User: A tyrosine on one helix of my target, the TOMM precursor leader peptide-binding protein from Kitasatospora, sits in a cluster of residues from a 63-residue minibinder. How do the two proteins meet?

Target: MNTKNARPPVVLPVGPFGEAVAERLGAAAPAFETVTGVAAAGARPVVLASWRPSRAVARELDGTPGVPWWLPVTYTHPVIHVGPVFGPGLPGCHECLETRVLSTDPRPEYVEALWDLYDEDPSAGPPGHLGHHAVIAAGLARALAGEPTTAVRSLYTYHVLTGDIISHTFVPLPSCPRWAGRTGDVAGRDGAA

Starting binder: MTKEEVLKFFGITEEQFEELKKLLKEEGEDPDALLEYFENYAIAEILGLPIYEAREEWKKLIK

Co-folded model of the target and the binder:
């Protein structure tokens, strides 16, 4: 083990599930310190652990160049999403992920209004998780945090009703600044996404 | 699902739900469609199916 070459991420918890994940990540070596805001992370990577979507915090993380990488852990009942890893040296951004998620939704503006409400009201979100939900989410987060720059754009979904944990590949939009700008390619795809 | 079940699924109050309706109306959307949309979204998440399939499967389960 070569812990001298890595600074552990910090955890930014949102809501009860986020706090439970932070407790699990803080309890094992290497321990992830809990912080209360993006500024408190300093130059350390961030795990954003949330009981529901936290778009404003995700945008802030993506827009903060001092954060070397970050990953979301989000409980969108009944599915826990872990990853992908975002960062200034990595392809894709959180907005690309959201666009992919919403691409099949017939009325995305309605759920986006809900997500805006979540951003504005810290008390809004579904309570209720079981302890093993947080244990599994923390384990998946550690797996991604251990290889933040070498993996294919990977994320996990954990469906708490079926027990299925599935590994997925996240494909950024062709127009993403962290994808198109890195290659020098001209953006401009049809709306296939 | 009842209205109460839908709101509990998303963890929002009736007061917050009414605020969402006002926001949607100001943006030119139909605020009266919000509850049905949220119900369809919740059903799709629970069943793990596309929204277009989820409502028909749910009708079978609630008979």
């Amino acid at each position: 083990m070569n812990t001298k070459n890595a600074r552990p991420p910090v955890v930014l918890p949102v809501g009860p599930f986020g706090e439970a994940v932070a407790e699990r990540l803080g309890a094992a070596a290497p321990a992830f310190e809990t912080v209360t805001g993006v500024a408190a992370a300093g130059a350390r990577p961030v795990v954003l652990a949330s009981w529901r979507p936290s778009r404003a915090v995700a945008r802030e993380l993506d827009g903060t160049p001092g954060v070397p990488w970050w990953l979301p852990v989000t409980y969108t009942h009944p599915v826990i999403h872990v990853g992908p890893v975002f960062g200034p040296g990595l392809p894709g951004c959180h907005e690309c992920l959201e666009t992919r998620v919403l691409s099949t939704d017939p009325r995305p503006e309605y759920v986006e209004a809900l997500w805006d409400l979540y951003d504005e009201d810290p008390s809004a979100g579904p309570p209720g998780h079981l302890g093993h939900h947080a244990v599994i989410a923390a384990g998946l987060a550690r797996a991604l945090a251990g290889e933040p720059t070498t993996a294919v754009r990977s994320l996990y979904t954990y469906h708490v009703l079926t027990g299925d944990i599935i590994s997925h590949t996240f494909v950024p939009l062709p127009s993403c600044p962290r994808w198109a700008g890195r290659t020098g390619d001209v953006a401009g795809r049809d709306g296939a996404a | 699902m009842t209205k109460e079940e839908v709101l509990k699924f998303f963890g929002i109050t009736e007061e917050q739900f009414e605020e969402l309706k006002k926001l949607l109306k100001e943006e030119g959307e139909d605020p009266d469609a919000l509850l049905e949309y949220f119900e369809n979204y919740a059903i799709a998440e629970i069943l793990g199916l596309p929204i277009y399939e989820a409502r028909e499967e749910w009708k079978k389960l609630i008979k």

Model: That is target Tyr110, contacted by binder Leu24, Glu29, Asp30, Ala33, Leu34 and Tyr37. Further along its helix, target Leu114 meets binder Phe10, Ile12, Leu20 and Phe38. All structures here are computed, and each verdict on binding is a prediction from a modelled interface, not a measurement.

User: Binder Gly11 makes a backbone-to-backbone hydrogen bond with target Gly125, and Leu24 rests against target Tyr110. Is binding worse or better with Gly11→Asp and Leu24→Ile?

Model: Far worse, by prediction, so the starting binder stays. No reliable bound arrangement emerges. The loop may need glycine's flexibility, but either swap could be responsible.

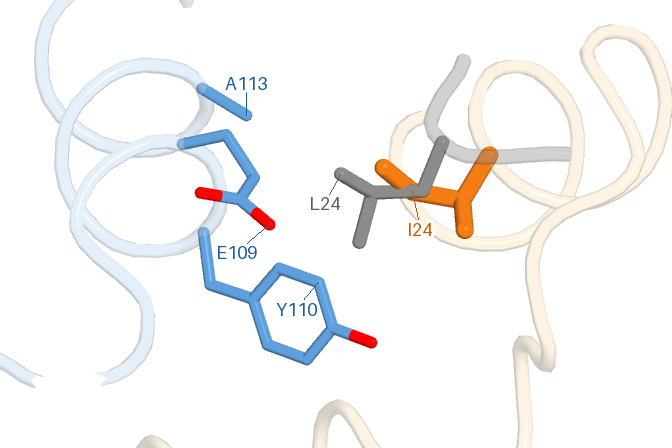
Leu24→Ile overlaid on the earlier pose, with the old side chain gray, the new one orange, and target Glu109, Tyr110 and Ala113 blue. Dashes in these pictures mark polar contacts in a single prediction; the text counts only contacts that most of the models share.

User: Binder Glu45 only grazes target Thr76, His77, Pro78, Val79 and His159. Would Glu45→Gln strengthen the grip?

Model: Yes, predicted binding strengthens, making this the best design so far. The contacts remain just as faint and don't explain the gain; perhaps this patch prefers a neutral amide to a negative charge.

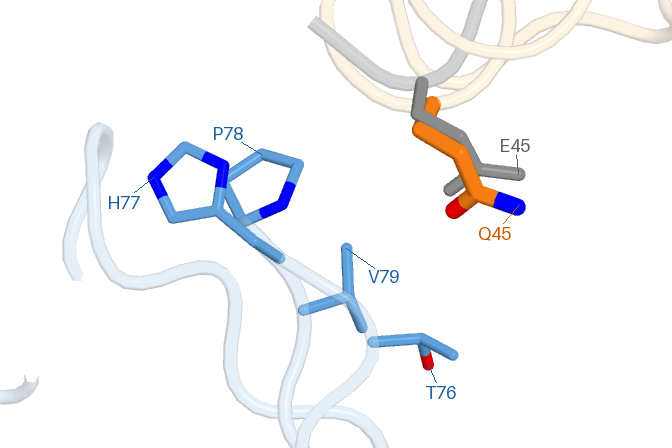
Glu45→Gln beside target Thr76, His77, Pro78 and Val79.

User: With Gln45 brushing that same patch, how does Gln45→Tyr alter recognition of the target?

Model: Predicted recognition worsens sharply, so glutamine stays. The tyrosine leans on target Thr76, and among other shifts, binder Ile12 loses target Leu117. Fitting the bulky ring may displace the binder.

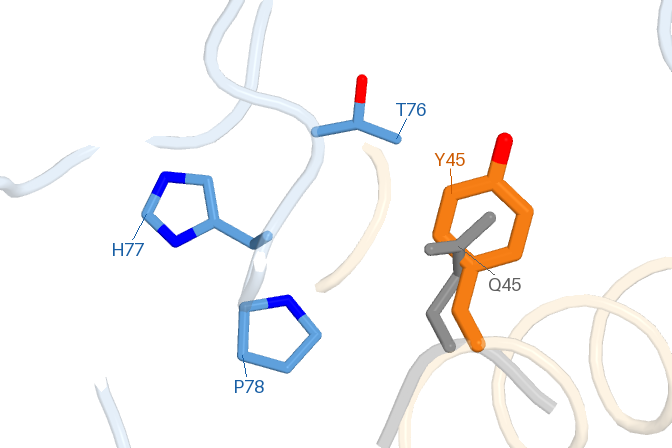
Gln45→Tyr beside target Thr76, His77 and Pro78.

User: Binder Phe10 lies against target Leu114, and its backbone hydrogen-bonds to target Tyr118. Is binding worse or better with Phe10→Arg?

Model: Much worse in the prediction, and the swap is dropped. Arginine keeps the backbone bond but loses Leu114, suggesting that the nonpolar ring supplies important packing.

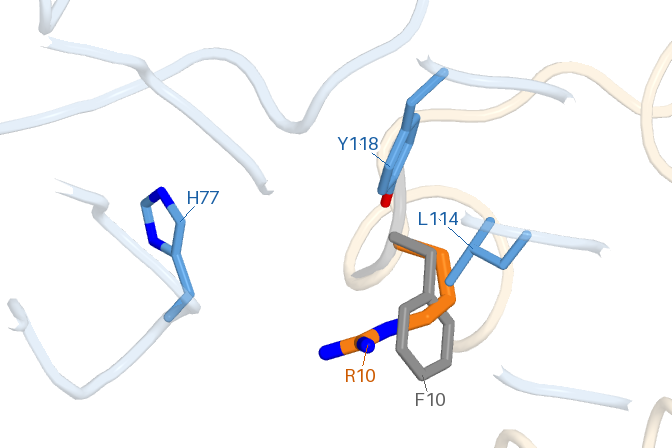
Phe10→Arg with target His77, Leu114 and Tyr118.

User: Binder Glu29, in a loop, touches target Tyr110 and the similarly charged Glu109. Would Glu29→His tighten the hold?

Model: Yes, modelled binding improves, and this becomes the best design so far. Histidine keeps both contacts and hydrogen-bonds to Glu109, plausibly replacing repulsion with attraction. Binder Ile46 also gains target Pro78 and His159, and binder Ile51 gains target Asp105.

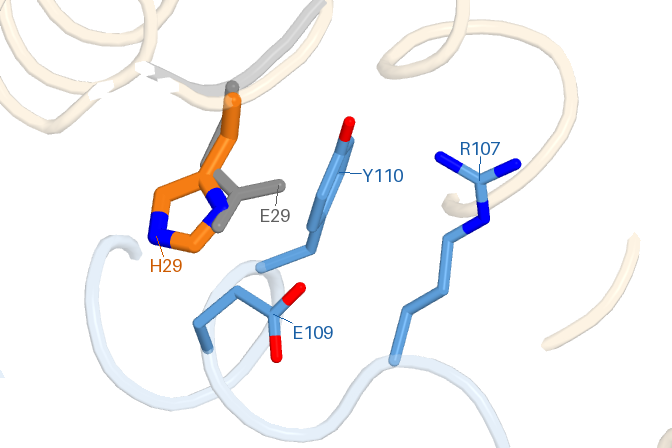
Glu29→His with target Arg107, Glu109 and Tyr110.

User: Phe38, on the binder's third helix, presses against target Leu114. What does Phe38→Arg do to recognition?

Model: It is predicted to worsen greatly, so Phe38 stays. The binder finds no dependable placement, probably because a charged group suits this nonpolar surface poorly.

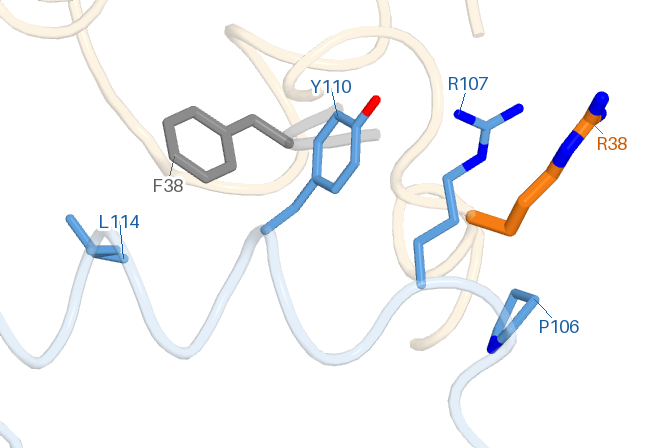
Phe38→Arg overlaid on the earlier pose, with target Pro106, Arg107, Tyr110 and Leu114.

User: Binder His29 bonds to target Glu109 and touches Tyr110, which hydrogen-bonds to the backbone of binder Asp30. Is binding worse or better with His29→Lys and Asp30→Ser?

Model: Worse, as computed, and neither is kept. Serine preserves the backbone bond, while lysine touches Glu109 without hydrogen-bonding and loses Tyr110. Histidine's shape may matter more than a positive charge, though this design doesn't separate the swaps.

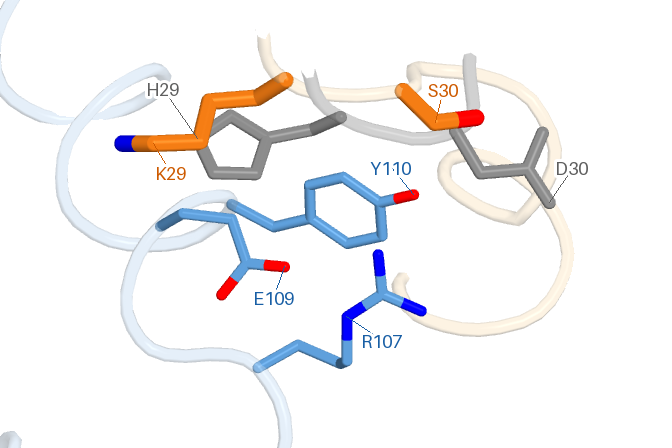
His29→Lys and Asp30→Ser with target Arg107, Glu109 and Tyr110.

User: Leu34, on the binder's third helix, sits against target Tyr110. Would Leu34→Glu strengthen the grip?

Model: No, the predicted grip is far weaker, so leucine stays. Glutamate makes no lasting contact, and binder His29 loses both Tyr110 and its bond to target Glu109. A charge here likely disrupts the packing around the tyrosine.

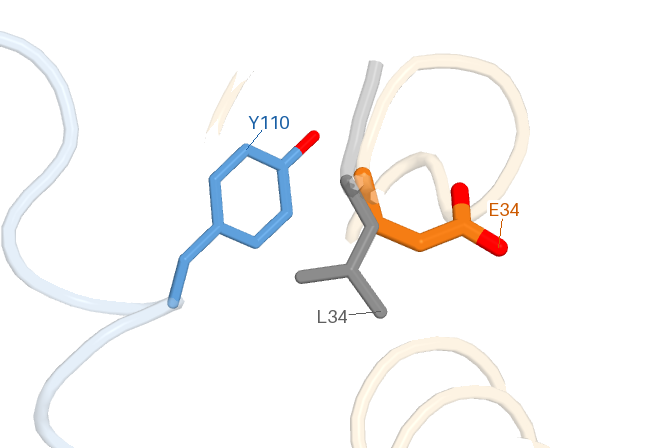
Leu34→Glu beside target Tyr110.

User: Phe9, on the binder's first helix, contacts target His77. How does Phe9→Lys change recognition?

Model: Modelled recognition falls steeply, and Phe9 is retained. Lysine hydrogen-bonds to the backbone of His77, but that apparently cannot replace the ring's packing. Binder Leu20 also loses target Leu114.

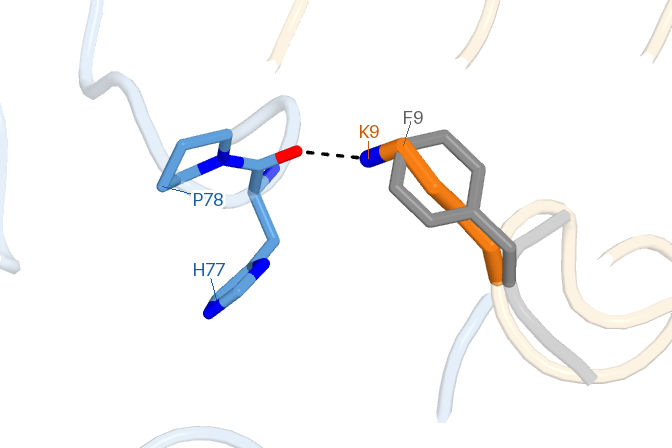
Phe9→Lys with target His77 and Pro78.

User: Binder Gly11 bonds to target Gly125, while binder Ile46 touches target Pro78 and bonds through its backbone to His159. Is binding worse or better with Gly11→Ala and Ile46→Ala?

Model: The prediction is far worse, so both are discarded. No trustworthy complex emerges, as in the earlier design lacking Gly11. That points toward the glycine, although each design carries a second swap.

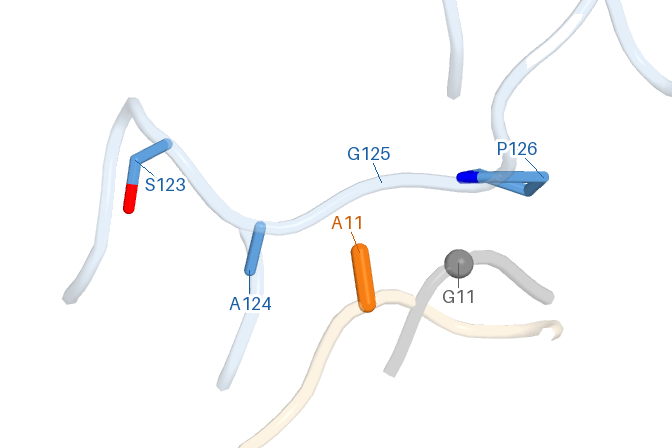
Gly11→Ala with target Ser123, Ala124, Gly125 and Pro126.

User: Lys59, on the binder's fourth helix, has no stable contact with the target. Would Lys59→Glu strengthen binding?

Model: No, predicted binding stays roughly where it was, and the swap isn't kept. Binder Tyr52 picks up target Thr104, but the glutamate stays off the interface, which probably explains why reversing the charge matters little.

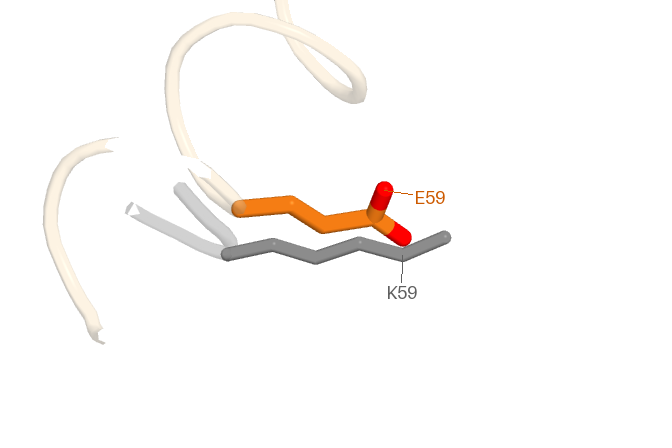
Lys59→Glu, with no target residue near enough to draw.

User: Binder Ile46 meets target Pro78 and His159. How does Ile46→His affect recognition?

Model: It is essentially unchanged in the model, so isoleucine stays. Histidine keeps the Pro78 packing and the backbone bond to His159, suggesting that either side chain can serve.

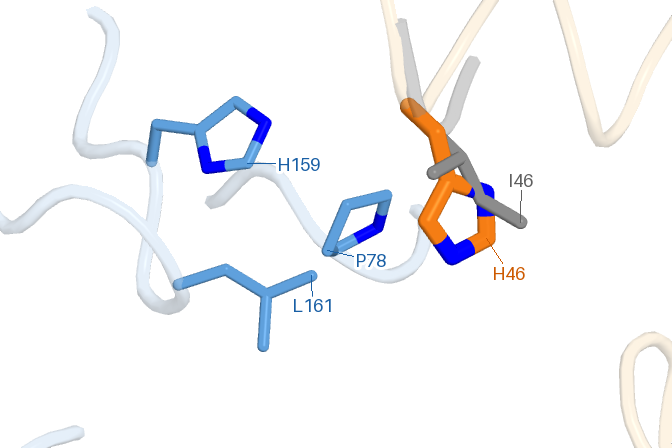
Ile46→His with target Pro78, His159 and Leu161.

User: Binder Phe10 contacts target Leu114 and Tyr118, and binder Gln45 skims the patch around target Val79. Is binding worse or better with Phe10→Tyr and Gln45→Met?

Model: Worse, by prediction, and neither carries forward. Tyrosine keeps the old contacts, while methionine settles against Val79 and bonds through its backbone to target His159. However, binder Ile46 and Ile51 lose target Pro78 and Pro106, respectively. Those losses may outweigh the gains, but neither swap can be singled out.

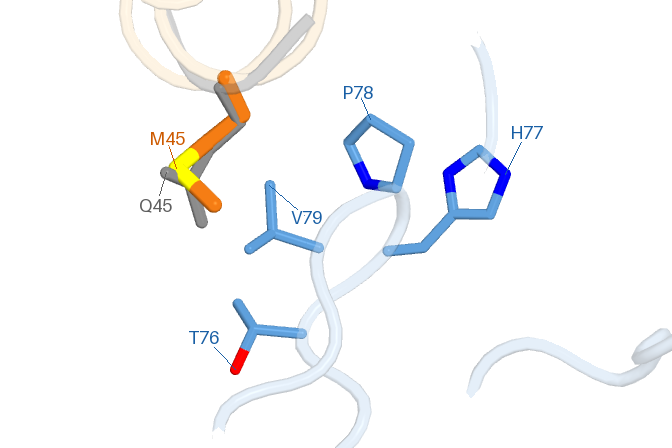
Gln45→Met with target Thr76, His77, Pro78 and Val79.

User: Binder Tyr41 rests on target Val111, and binder Ile46 meets target Pro78 and His159. Would Tyr41→Asp with Ile46→His strengthen the grip?

Model: No, the computed grip weakens greatly, and the pair is dropped. Aspartate loses Val111, and histidine only brushes target His77 and Leu161. Since Ile46→His alone changes little, the likely cause is putting a short, charged side chain opposite the valine.

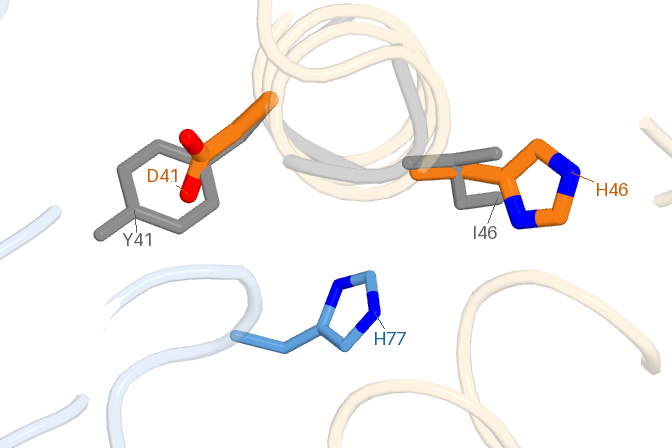
Tyr41→Asp and Ile46→His with target His77, the old binder overlaid on the new pose.

User: Leu23, on the binder's second helix, makes no persistent target contact, while Tyr41 touches target Val111. How do Leu23→Val and Tyr41→Leu alter recognition?

Model: Predicted recognition improves, giving a new best design so far. Leu41 keeps Val111, and Val23 stays off the interface. Binder Gln45 now nestles against target Thr76, and binder Tyr52 against target Thr104. The smaller nonpolar residue at 41 may let the binder sit closer, though the credit belongs to the pair.

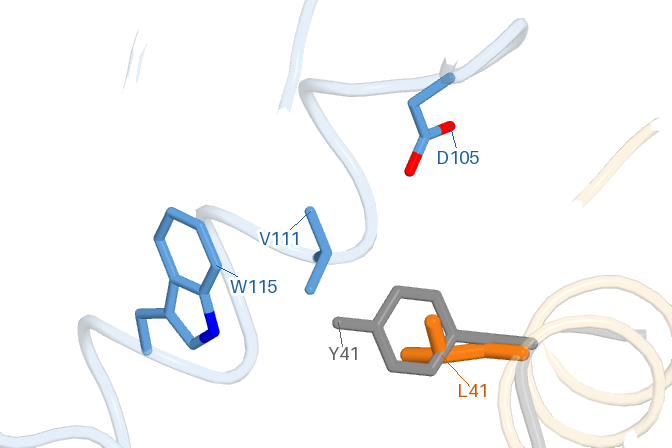
Tyr41→Leu with target Asp105, Val111 and Trp115.

User: The backbone of binder Asp30 hydrogen-bonds to target Tyr110. Is binding worse or better with Asp30→Ile?

Model: It is expected to be worse, so aspartate stays. The bond disappears, binder His29 and Ala33 lose Tyr110, and His29 no longer bonds to target Glu109. Serine preserves the backbone bond, so branched, nonpolar isoleucine may reshape a loop that suits small polar residues.

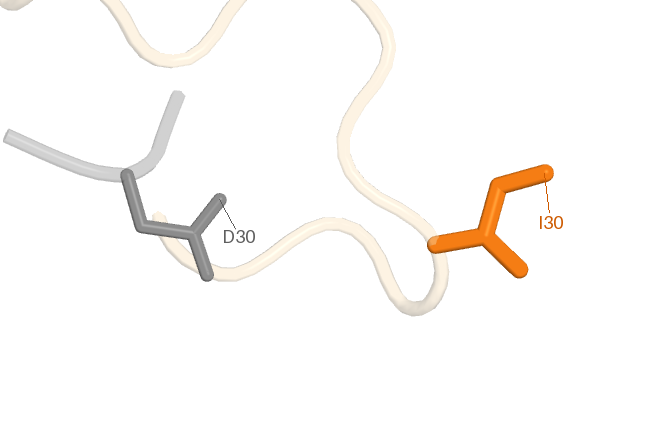
Asp30→Ile, the old binder overlaid on the new pose, with no target residue near enough to draw.

User: Which design is best overall?

Model: The one combining Leu23→Val, Glu29→His, Tyr41→Leu and Glu45→Gln. It is predicted to bind far better than the starting binder, with a confidently modelled interface.

Its sequence: MTKEEVLKFFGITEEQFEELKKVLKEEGHDPDALLEYFENLAIAQILGLPIYEAREEWKKLIK

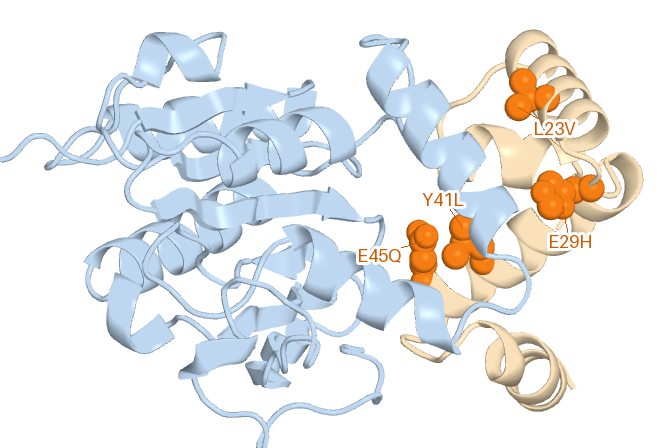
The final complex, with the target pale blue, the binder pale orange and the side chains that differ from the start as orange spheres.

User: What does this target want from a binder?

Model: The predictions favor nonpolar packing along the target helix: binder Leu34 on Tyr110, Leu41 on Val111, and Phe10 and Phe38 on Leu114, with Phe9 covering target His77 off that helix. Binder Tyr37 and Gln16 hydrogen-bond to target Asp105 and Asp121, respectively, though no swap tests them.

Around that core, they favor histidine at binder position 29, facing target Glu109, and neutral glutamine at 45, beside target Thr76 and His77. More tentatively, they favor glycine at 11 and a small polar residue at 30, where the binder's loops bond through their backbones. Position 46 accepts isoleucine or histidine.

They disfavor an acid facing Glu109, a bulky ring at 45, isoleucine at 30 and, most consistently, charged side chains in place of the nonpolar packing at binder positions 9, 10, 34, 38 and probably 41.